# Mutating a nanobody against a cupin domain

A tryptophan, with its broad indole ring, is the most distinctive residue of the site we study here. It lies on a strand of our target, an (S)-ureidoglycine aminohydrolase cupin domain-containing protein from Pseudomonadota. The binder is a nanobody (VHH) of 123 residues.

Target sequence: MSLTPIPKGITLDQLDPWGTVADLGSEILEGDPRAFGRMTDGAPDSPVSAAFFGTTRSRFRMVYPFNEQATVVTGAVRLTDESTGQSTHFGVGDSWFVTKGTPVLWEILSDSFVKHYHAVA

Starting nanobody: EVQLVESGGGVVQPGGSLRLSCAASGFTLSRYMMYWYRQAAGIERELIAAIFPSGSKYYVDSVKGRFTISRDNSENTMYLQMNSLRAEDTGLYYCARNKSRNPFDTDLSRRIWGQGTLVTVSS

The two are predicted to dock like this:
């Protein structure tokens, strides 16, 4: 049992490199989005985990590998649910929930972007 | 085709050290997230360490400061340096790779496993 603070204002330089978003299973459409992150709870293979994730201005596509609640910490993103065509803008403090299997187009609208997420397999 | 072969297990006294190796064939090791798991008798396999394609590393709390994961890309081999070994570190050690390059695919049926190498820490 533990309580872990999730600080606001985290920037990319405070996170660890994870590779590219393509290494994480995304299809890059524009830009050179490197992935950054840091686990705040659980391990990478945990059925329940939480982490910061960050990247840079880009467009990429992914199919969600888990259910996720996320909140924007820095920057802004437009997410398009490609199963419905619905697009939504998310800025600092905005949150979303997305279900496993959802095809999502990511458009990072800021030079850098950071979210905190909670993932359930 | 794709194979992982662990080696370096053995019998060691408490406080001792061992270095495990995981030789990979059929793929480029550095393009995938790679894992070390261990399995004690009567317990399910547990993740102990992982290395991202970038080279960033993850450790569970029980091994932090004692174990070091690393890789040598020219040898296509991953390592686990285990120092300050304790009796509770006894078990069968496996290396693993995801079937996909996505490190957050948590479905263990989608892992590719080695055969394991036995580590026994006994006084």
């Amino acid at each position: 049992m533990s309580l872990t603070p999730i600080p606001k204002g985290i920037t990319l330089d405070q996170l660890d490199p994870w590779g590219t978003v393509a290494d994480l299973g995304s299809e890059i459409l524009e830009g050179d989005p490197r992935a950054f992150g840091r686990m705040t709870d659980g391990a990478p293979d945990s059925p329940v985990s939480a982490a910061f994730f960050g990247t840079t201005r880009s467009r990429f596509r992914m199919v969600y590998p888990f259910n996720e609640q996320a909140t924007v910490v820095t920057g802004a993103v437009r997410l398009t649910d490609e199963s419905t065509g619905q697009s939504t803008h998310f800025g600092v403090g905005d949150s979303w929930f997305v279900t496993k299997g959802t095809p999502v187009l990511w458009e990072i609208l800021s030079d850098s972007f950071v979210k905190h997420y909670h993932a359930v397999a | 085709e794709v194979q992982l072969v662990e080696s370096g297990g053995g019998v060691v006294q408490p406080g001792g050290s061992l270095r495990l190796s995981c030789a990979a064939s059929g793929f480029t090791l550095s393009r995938y997230m790679m894992y070390w798991y261990r399995q004690a008798a009567g317990i399910e396999r547990e993740l102990i360490a992982a290395i991202f394609p970038s080279g960033s590393k993850y450790y569970v709390d029980s091994v932090k400061g004692r174990f070091t994961i690393s890789r040598d890309n020219s040898e296509n081999t991953m390592y686990l340096q285990m120092n300050s070994l304790r009796a509770e570190d006894t078990g069968l050690y496996y290396c693993a790779r995801n079937k996909s390059r996505n490190p957050f695919d948590t479905d263990l049926s989608r892992r590719i496993w080695g055969q394991g190498t036995l580590v026994t820490v006994s006084s």

All structures and binding effects here are computed, not measured. Numbering runs sequentially along each chain and follows no antibody scheme. Every mutation is in the binder, and each mutant is built from and compared with the parent sequence, meaning the best design so far.

## 1. F104L

Once F104L is introduced into CDR3, the predicted interaction with the target weakens. Leucine keeps the hydrophobic character of Phe104 but gives up its ring. Neither design is placed reliably on the target, so contacts cannot explain the loss. Phe104 stays.

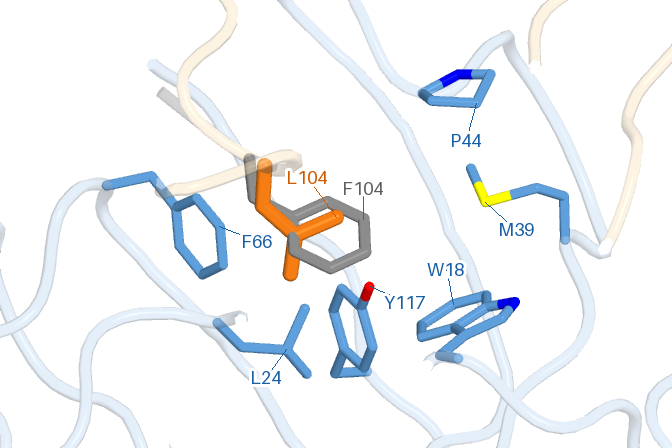
F104L, with the old side chain in gray, the new one in orange and target residues, including Trp18, Leu24 and Phe66, in blue. Each close-up shows one of several predicted models, with close polar atoms joined by dashes; the text follows the consensus of the predictions, so the two can differ.

## 2. F52M

Predicted binding deteriorates after F52M in CDR2. A flexible thioether replaces a rigid ring, but the binding geometry remains too uncertain to say why this matters. We keep Phe52.

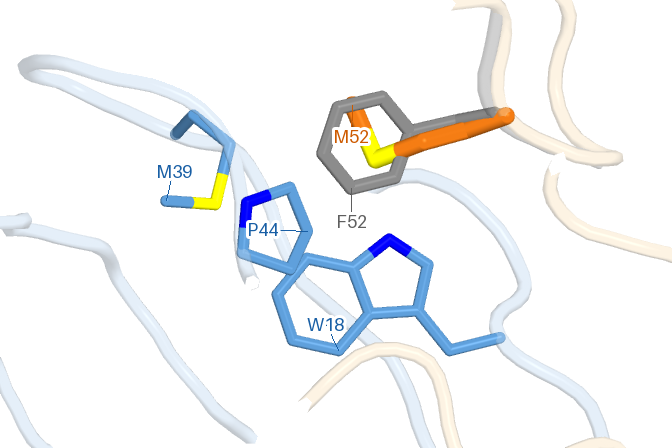
F52M, with the old binder laid onto the new pose, beside target Trp18, Met39 and Pro44.

## 3. S56A

The S56A mutant is expected to bind less tightly than the parent sequence. This CDR2 position loses a hydroxyl, though without a dependable pose we cannot name any lost partner. Ser56 is retained.

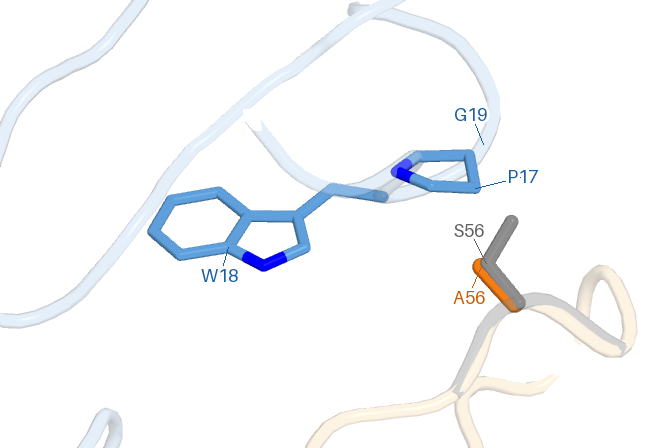
S56A, with the old binder laid onto the new pose, beside target Pro17, Trp18 and Gly19.

## 4. M33K and T106V

Next is the binder carrying M33K and T106V, which underperforms the parent sequence in predicted binding. CDR1 gains a positive charge, while CDR3 trades a hydroxyl for a methyl group. The pose is still unsettled, and the two effects cannot be separated. Both mutations are dropped.

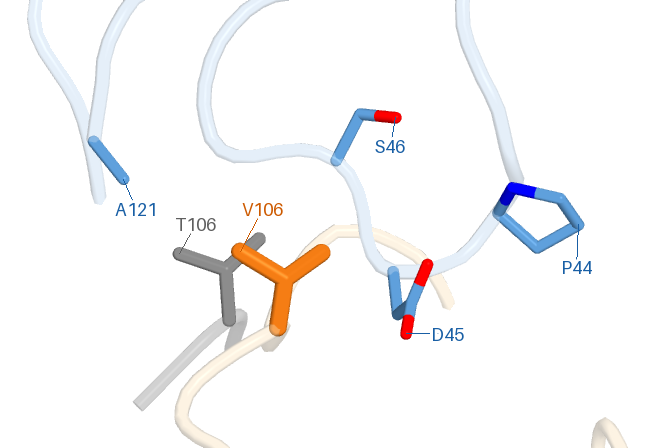
T106V with target Pro44, Asp45, Ser46 and Ala121.

## 5. Y58W

Once Y58W is introduced into CDR2, the predicted interaction strengthens. The nanobody now adopts a well-defined pose, with Trp58 resting against target Met39, Ala43 and Pro44. These side chains are nonpolar, and a wide indole plausibly suits them better than a ring tipped with a hydroxyl. This mutant becomes the parent sequence.

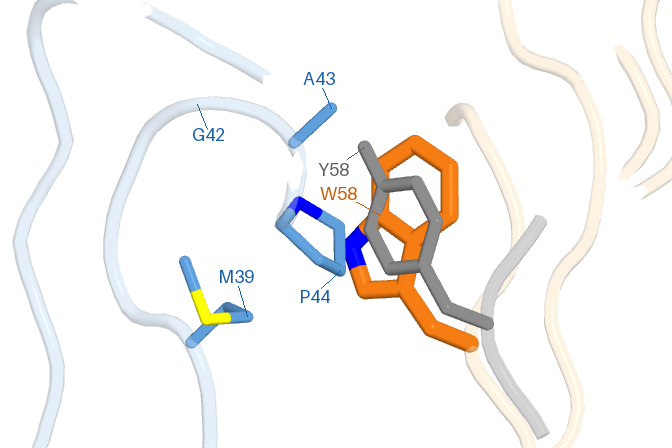
Y58W with target Met39, Gly42, Ala43 and Pro44.

## 6. F52Y

Predicted binding remains comparable after F52Y. Either ring at this CDR2 position lies against target Trp18, and the binder's neighbouring Pro53 picks up a contact with target Asp23. The added hydroxyl appears tolerated but brings no clear advantage, so the parent sequence is unchanged.

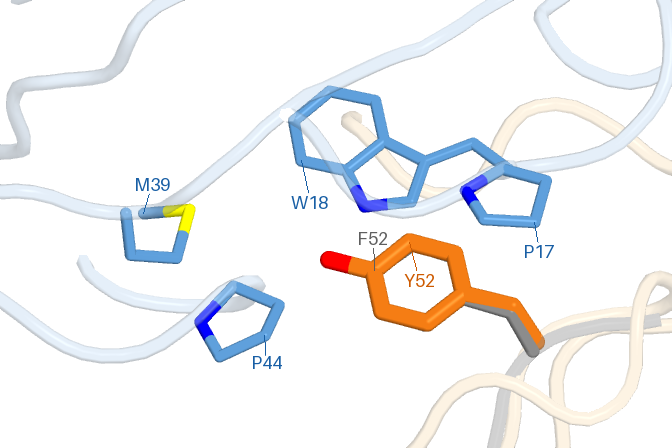
F52Y with target Pro17, Trp18, Met39 and Pro44.

## 7. W58M

The W58M mutant is computed to bind less tightly than the parent sequence. Trp58 covers target Met39, Ala43 and Pro44, whereas methionine leaves the binder without a reliable placement. Hydrophobicity alone seems insufficient, perhaps because a thin, flexible chain cannot supply a flat packing surface. Trp58 stays.

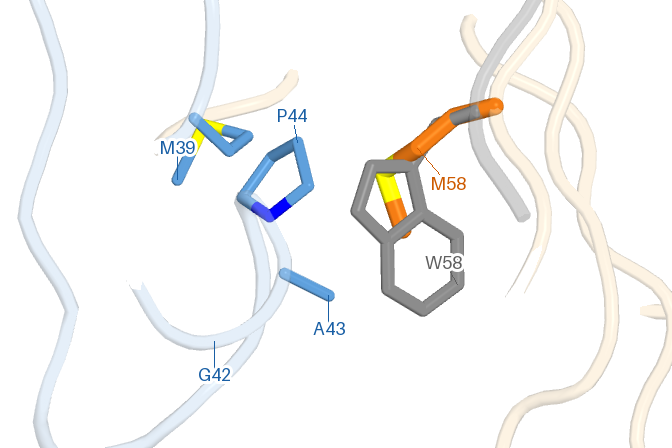
W58M with target Met39, Gly42, Ala43 and Pro44.

## 8. F104L in the Trp58 background

Here the binder again carries F104L, and it falls short of the parent sequence in modelled binding. Phe104 in CDR3 touches target Trp18, Leu24 and Pro44, and with leucine the pose becomes uncertain. In this background, the smaller side chain may be unable to span those residues. We keep Phe104.

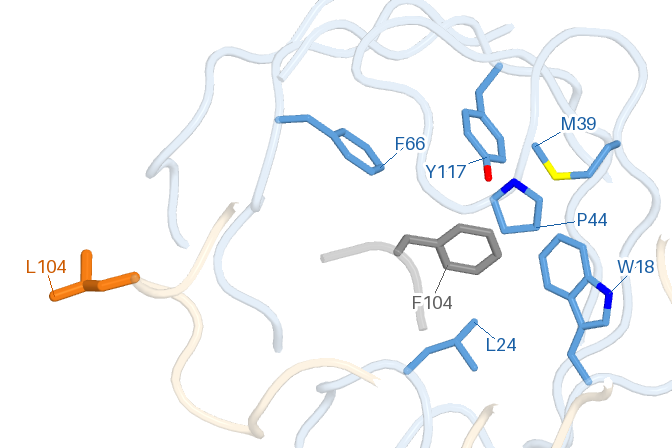
F104L, with the mutant laid onto the earlier design's pose, among target residues including Trp18, Leu24, Pro44 and Phe66.

## 9. W58R

Once W58R is introduced, the predicted interaction weakens sharply. The indole's packing against target Met39, Ala43 and Pro44 gives way to an ill-defined complex. A likely reason is that arginine's charged group is costly to remove from water, and this nonpolar patch offers little in return. The mutation is discarded.

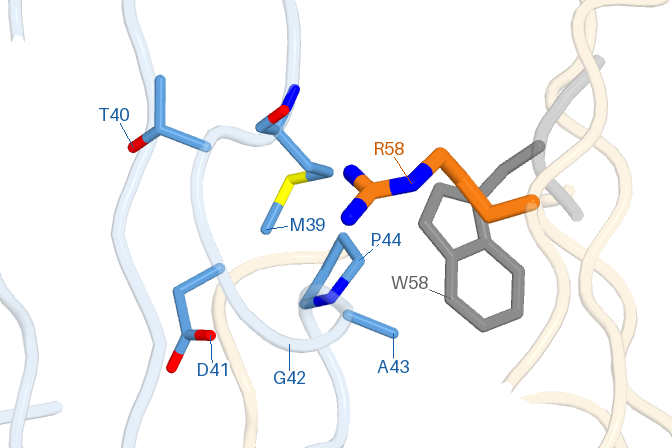
W58R with the target stretch from Met39 to Pro44.

## 10. S56L

Modelled binding deteriorates after S56L. Ser56 in CDR2 hydrogen-bonds to the backbone of target Pro17, while the leucine mutant has no settled pose. Leucine lacks the hydroxyl and may crowd the target strand, although bulk would not explain the earlier loss with alanine. Ser56 remains.

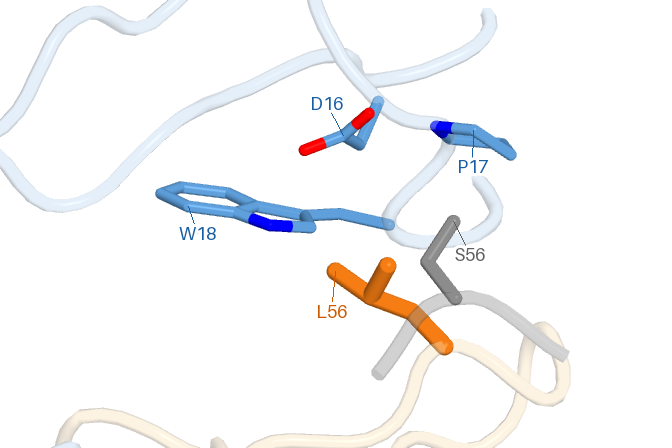
S56L with target Asp16, Pro17 and Trp18.

## 11. S54A

The S54A mutant is predicted to bind far more tightly than the parent sequence. Ser54 in CDR2 sits against target Pro17 and Trp18 and hydrogen-bonds to the Pro17 backbone. Ala54 keeps that packing, but its hydrogen bond runs from its own backbone to that of Trp18. Elsewhere, binder Pro53 now meets target Asp23, and binder Asn102 meets target Pro65.

Removing the hydroxyl may let the two main chains pair more favorably, so losing a polar group need not leave a position without a hydrogen bond. Ala54 is carried forward.

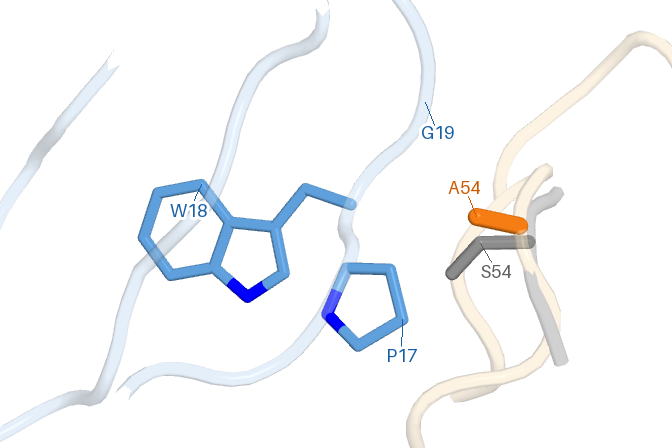
S54A with target Pro17, Trp18 and Gly19.

## 12. W58F

Now consider the binder carrying W58F, which roughly matches the parent sequence in predicted binding. Phe58 contacts target Met39, Ala43 and Pro44, just as Trp58 does. Since tyrosine, methionine and arginine all fare worse than tryptophan, we infer a preference for an aromatic ring without a polar tip. With no clear gain, Trp58 is kept.

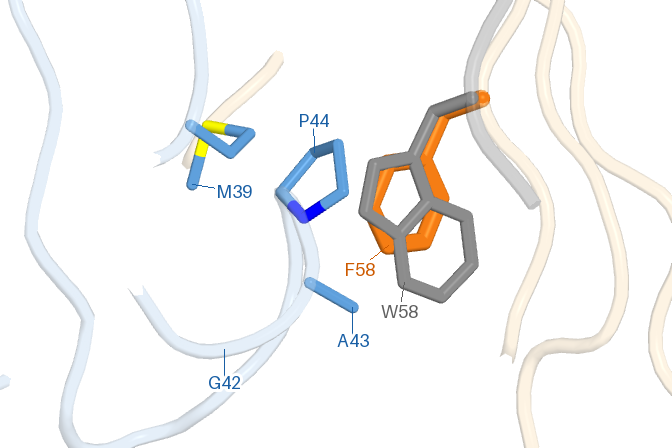
W58F with target Met39, Gly42, Ala43 and Pro44.

## 13. F52Y and S56G

Once F52Y and S56G are introduced together into CDR2, the predicted interaction strengthens. Tyr52 preserves the ring contact with target Trp18. Gly56, like Ser56, hydrogen-bonds to the backbone of target Pro17, now through its own main chain. Binder Asn102 loses touch with target Pro65, as does binder Phe104 with target Pro44.

Glycine may allow a close approach or a backbone shape that alanine and leucine do not. F52Y alone is about neutral in mutant 6, which hints at a role for Gly56, but that background lacks Ala54 and the credit stays with the pair. Both enter the parent sequence.

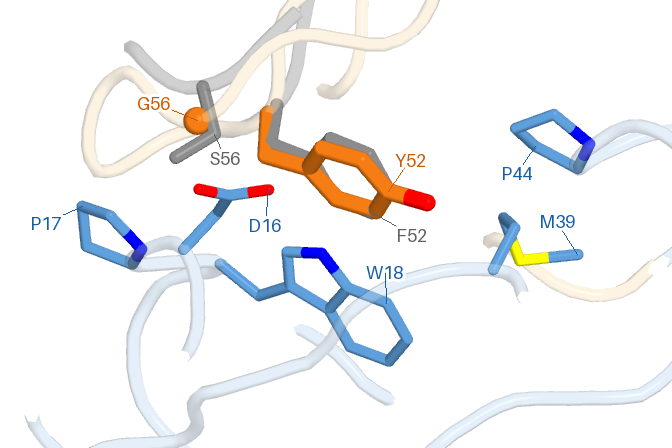
F52Y and S56G with target Asp16, Pro17, Trp18, Met39 and Pro44.

## 14. S100T, P103I and F104L

After S100T, P103I and F104L, all in CDR3, predicted binding improves. Neither serine nor threonine at position 100 makes a lasting contact with the target. Pro103 touches only target Leu24, whereas Ile103 also reaches Trp18 and Asp23 and forms a main-chain hydrogen bond with Asp23. Leu104 retains phenylalanine's contacts with target Leu24 and Phe66 but not with Pro65, and binder Thr106 parts from target Pro47.

Replacing proline frees a backbone NH and relaxes the loop, which could explain the new bond. Leucine at 104, unfavorable alone in earlier backgrounds, may be accommodated here or simply outweighed. No mutant isolates the source of the gain, and all three are carried forward.

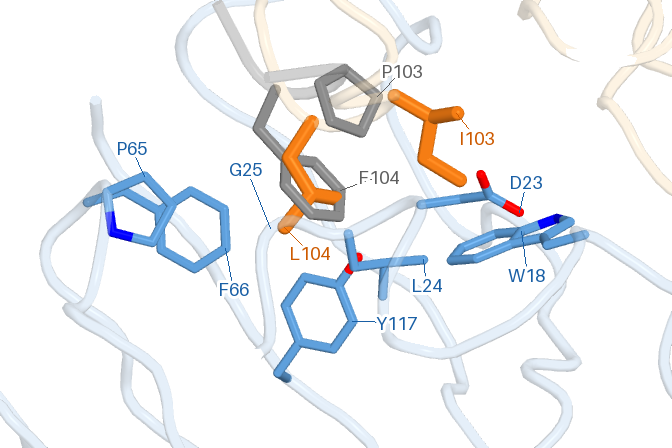
P103I and F104L with target residues including Trp18, Asp23, Leu24, Pro65 and Phe66.

## 15. A54W and R101I

The mutant with A54W and R101I is expected to bind far less tightly than the parent sequence. In CDR2, Trp54 still touches target Pro17 and Trp18 and extends to Gly19, but a hydrogen bond to the Pro17 backbone replaces the main-chain pairing with Trp18. In CDR3, Arg101 forms a salt bridge with target Asp23, which Ile101 only grazes. Binder Tyr37, Tyr52 and Pro53 also lose their packing against target Asp45, Trp18 and Asp23, respectively.

The bulky indole may displace CDR2 while isoleucine removes a charge pair, but we cannot divide the loss between them. Neither is kept.

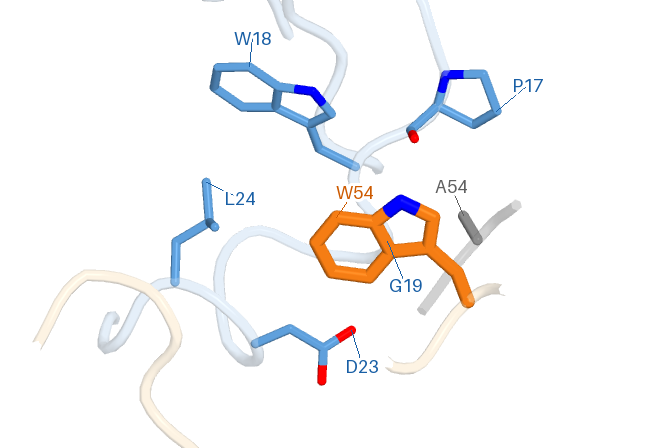
A54W with target Pro17, Trp18, Gly19, Asp23 and Leu24.

## The resulting design

The best design is mutant 14, which carries F52Y, S54A, S56G, Y58W, S100T, P103I and F104L. Its predicted binding is far better than that of the starting nanobody, and its interface is modelled with confidence.

Final sequence: EVQLVESGGGVVQPGGSLRLSCAASGFTLSRYMMYWYRQAAGIERELIAAIYPAGGKWYVDSVKGRFTISRDNSENTMYLQMNSLRAEDTGLYYCARNKTRNILDTDLSRRIWGQGTLVTVSS

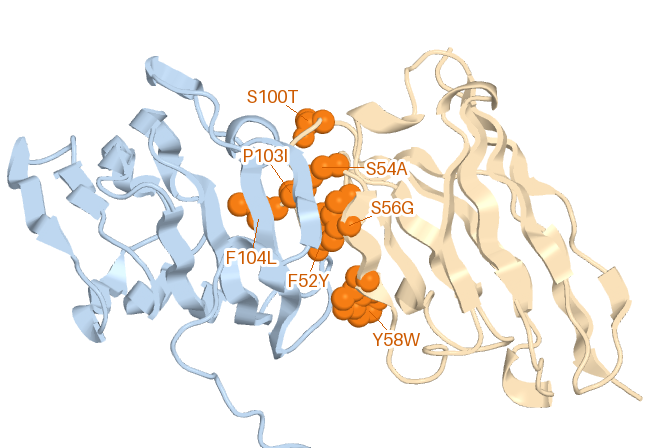
The whole final complex, with the target in pale blue, the binder in pale orange and side chains that differ from the start as orange spheres.

## What this target wants from a binder

In CDR2, the predictions favor small residues that pair with the target's backbone: Ala54 with target Trp18, and Gly56 with target Pro17. Around them they favor rings, with tyrosine or phenylalanine at binder position 52 against target Trp18, and tryptophan or phenylalanine at 58 over target Met39, Ala43 and Pro44.

In CDR3, the favored design sets a positive charge, Arg101, opposite target Asp23. Its hydrophobic Ile103 and Leu104 share target Leu24 and reach Trp18 and Phe66, respectively, although the support for these CDR3 choices comes from combined mutations. Binder Met33 and Thr106, with framework Tyr37 and Leu47, line the target loop from Pro44 to Ser46, where Tyr37 hydrogen-bonds to target Asp45.

The predictions argue against methionine at binder position 52, serine at 54, alanine or leucine at 56, and tyrosine, methionine or especially arginine at 58. They also disfavor F104L on its own, M33K with T106V and, strongly, A54W with R101I.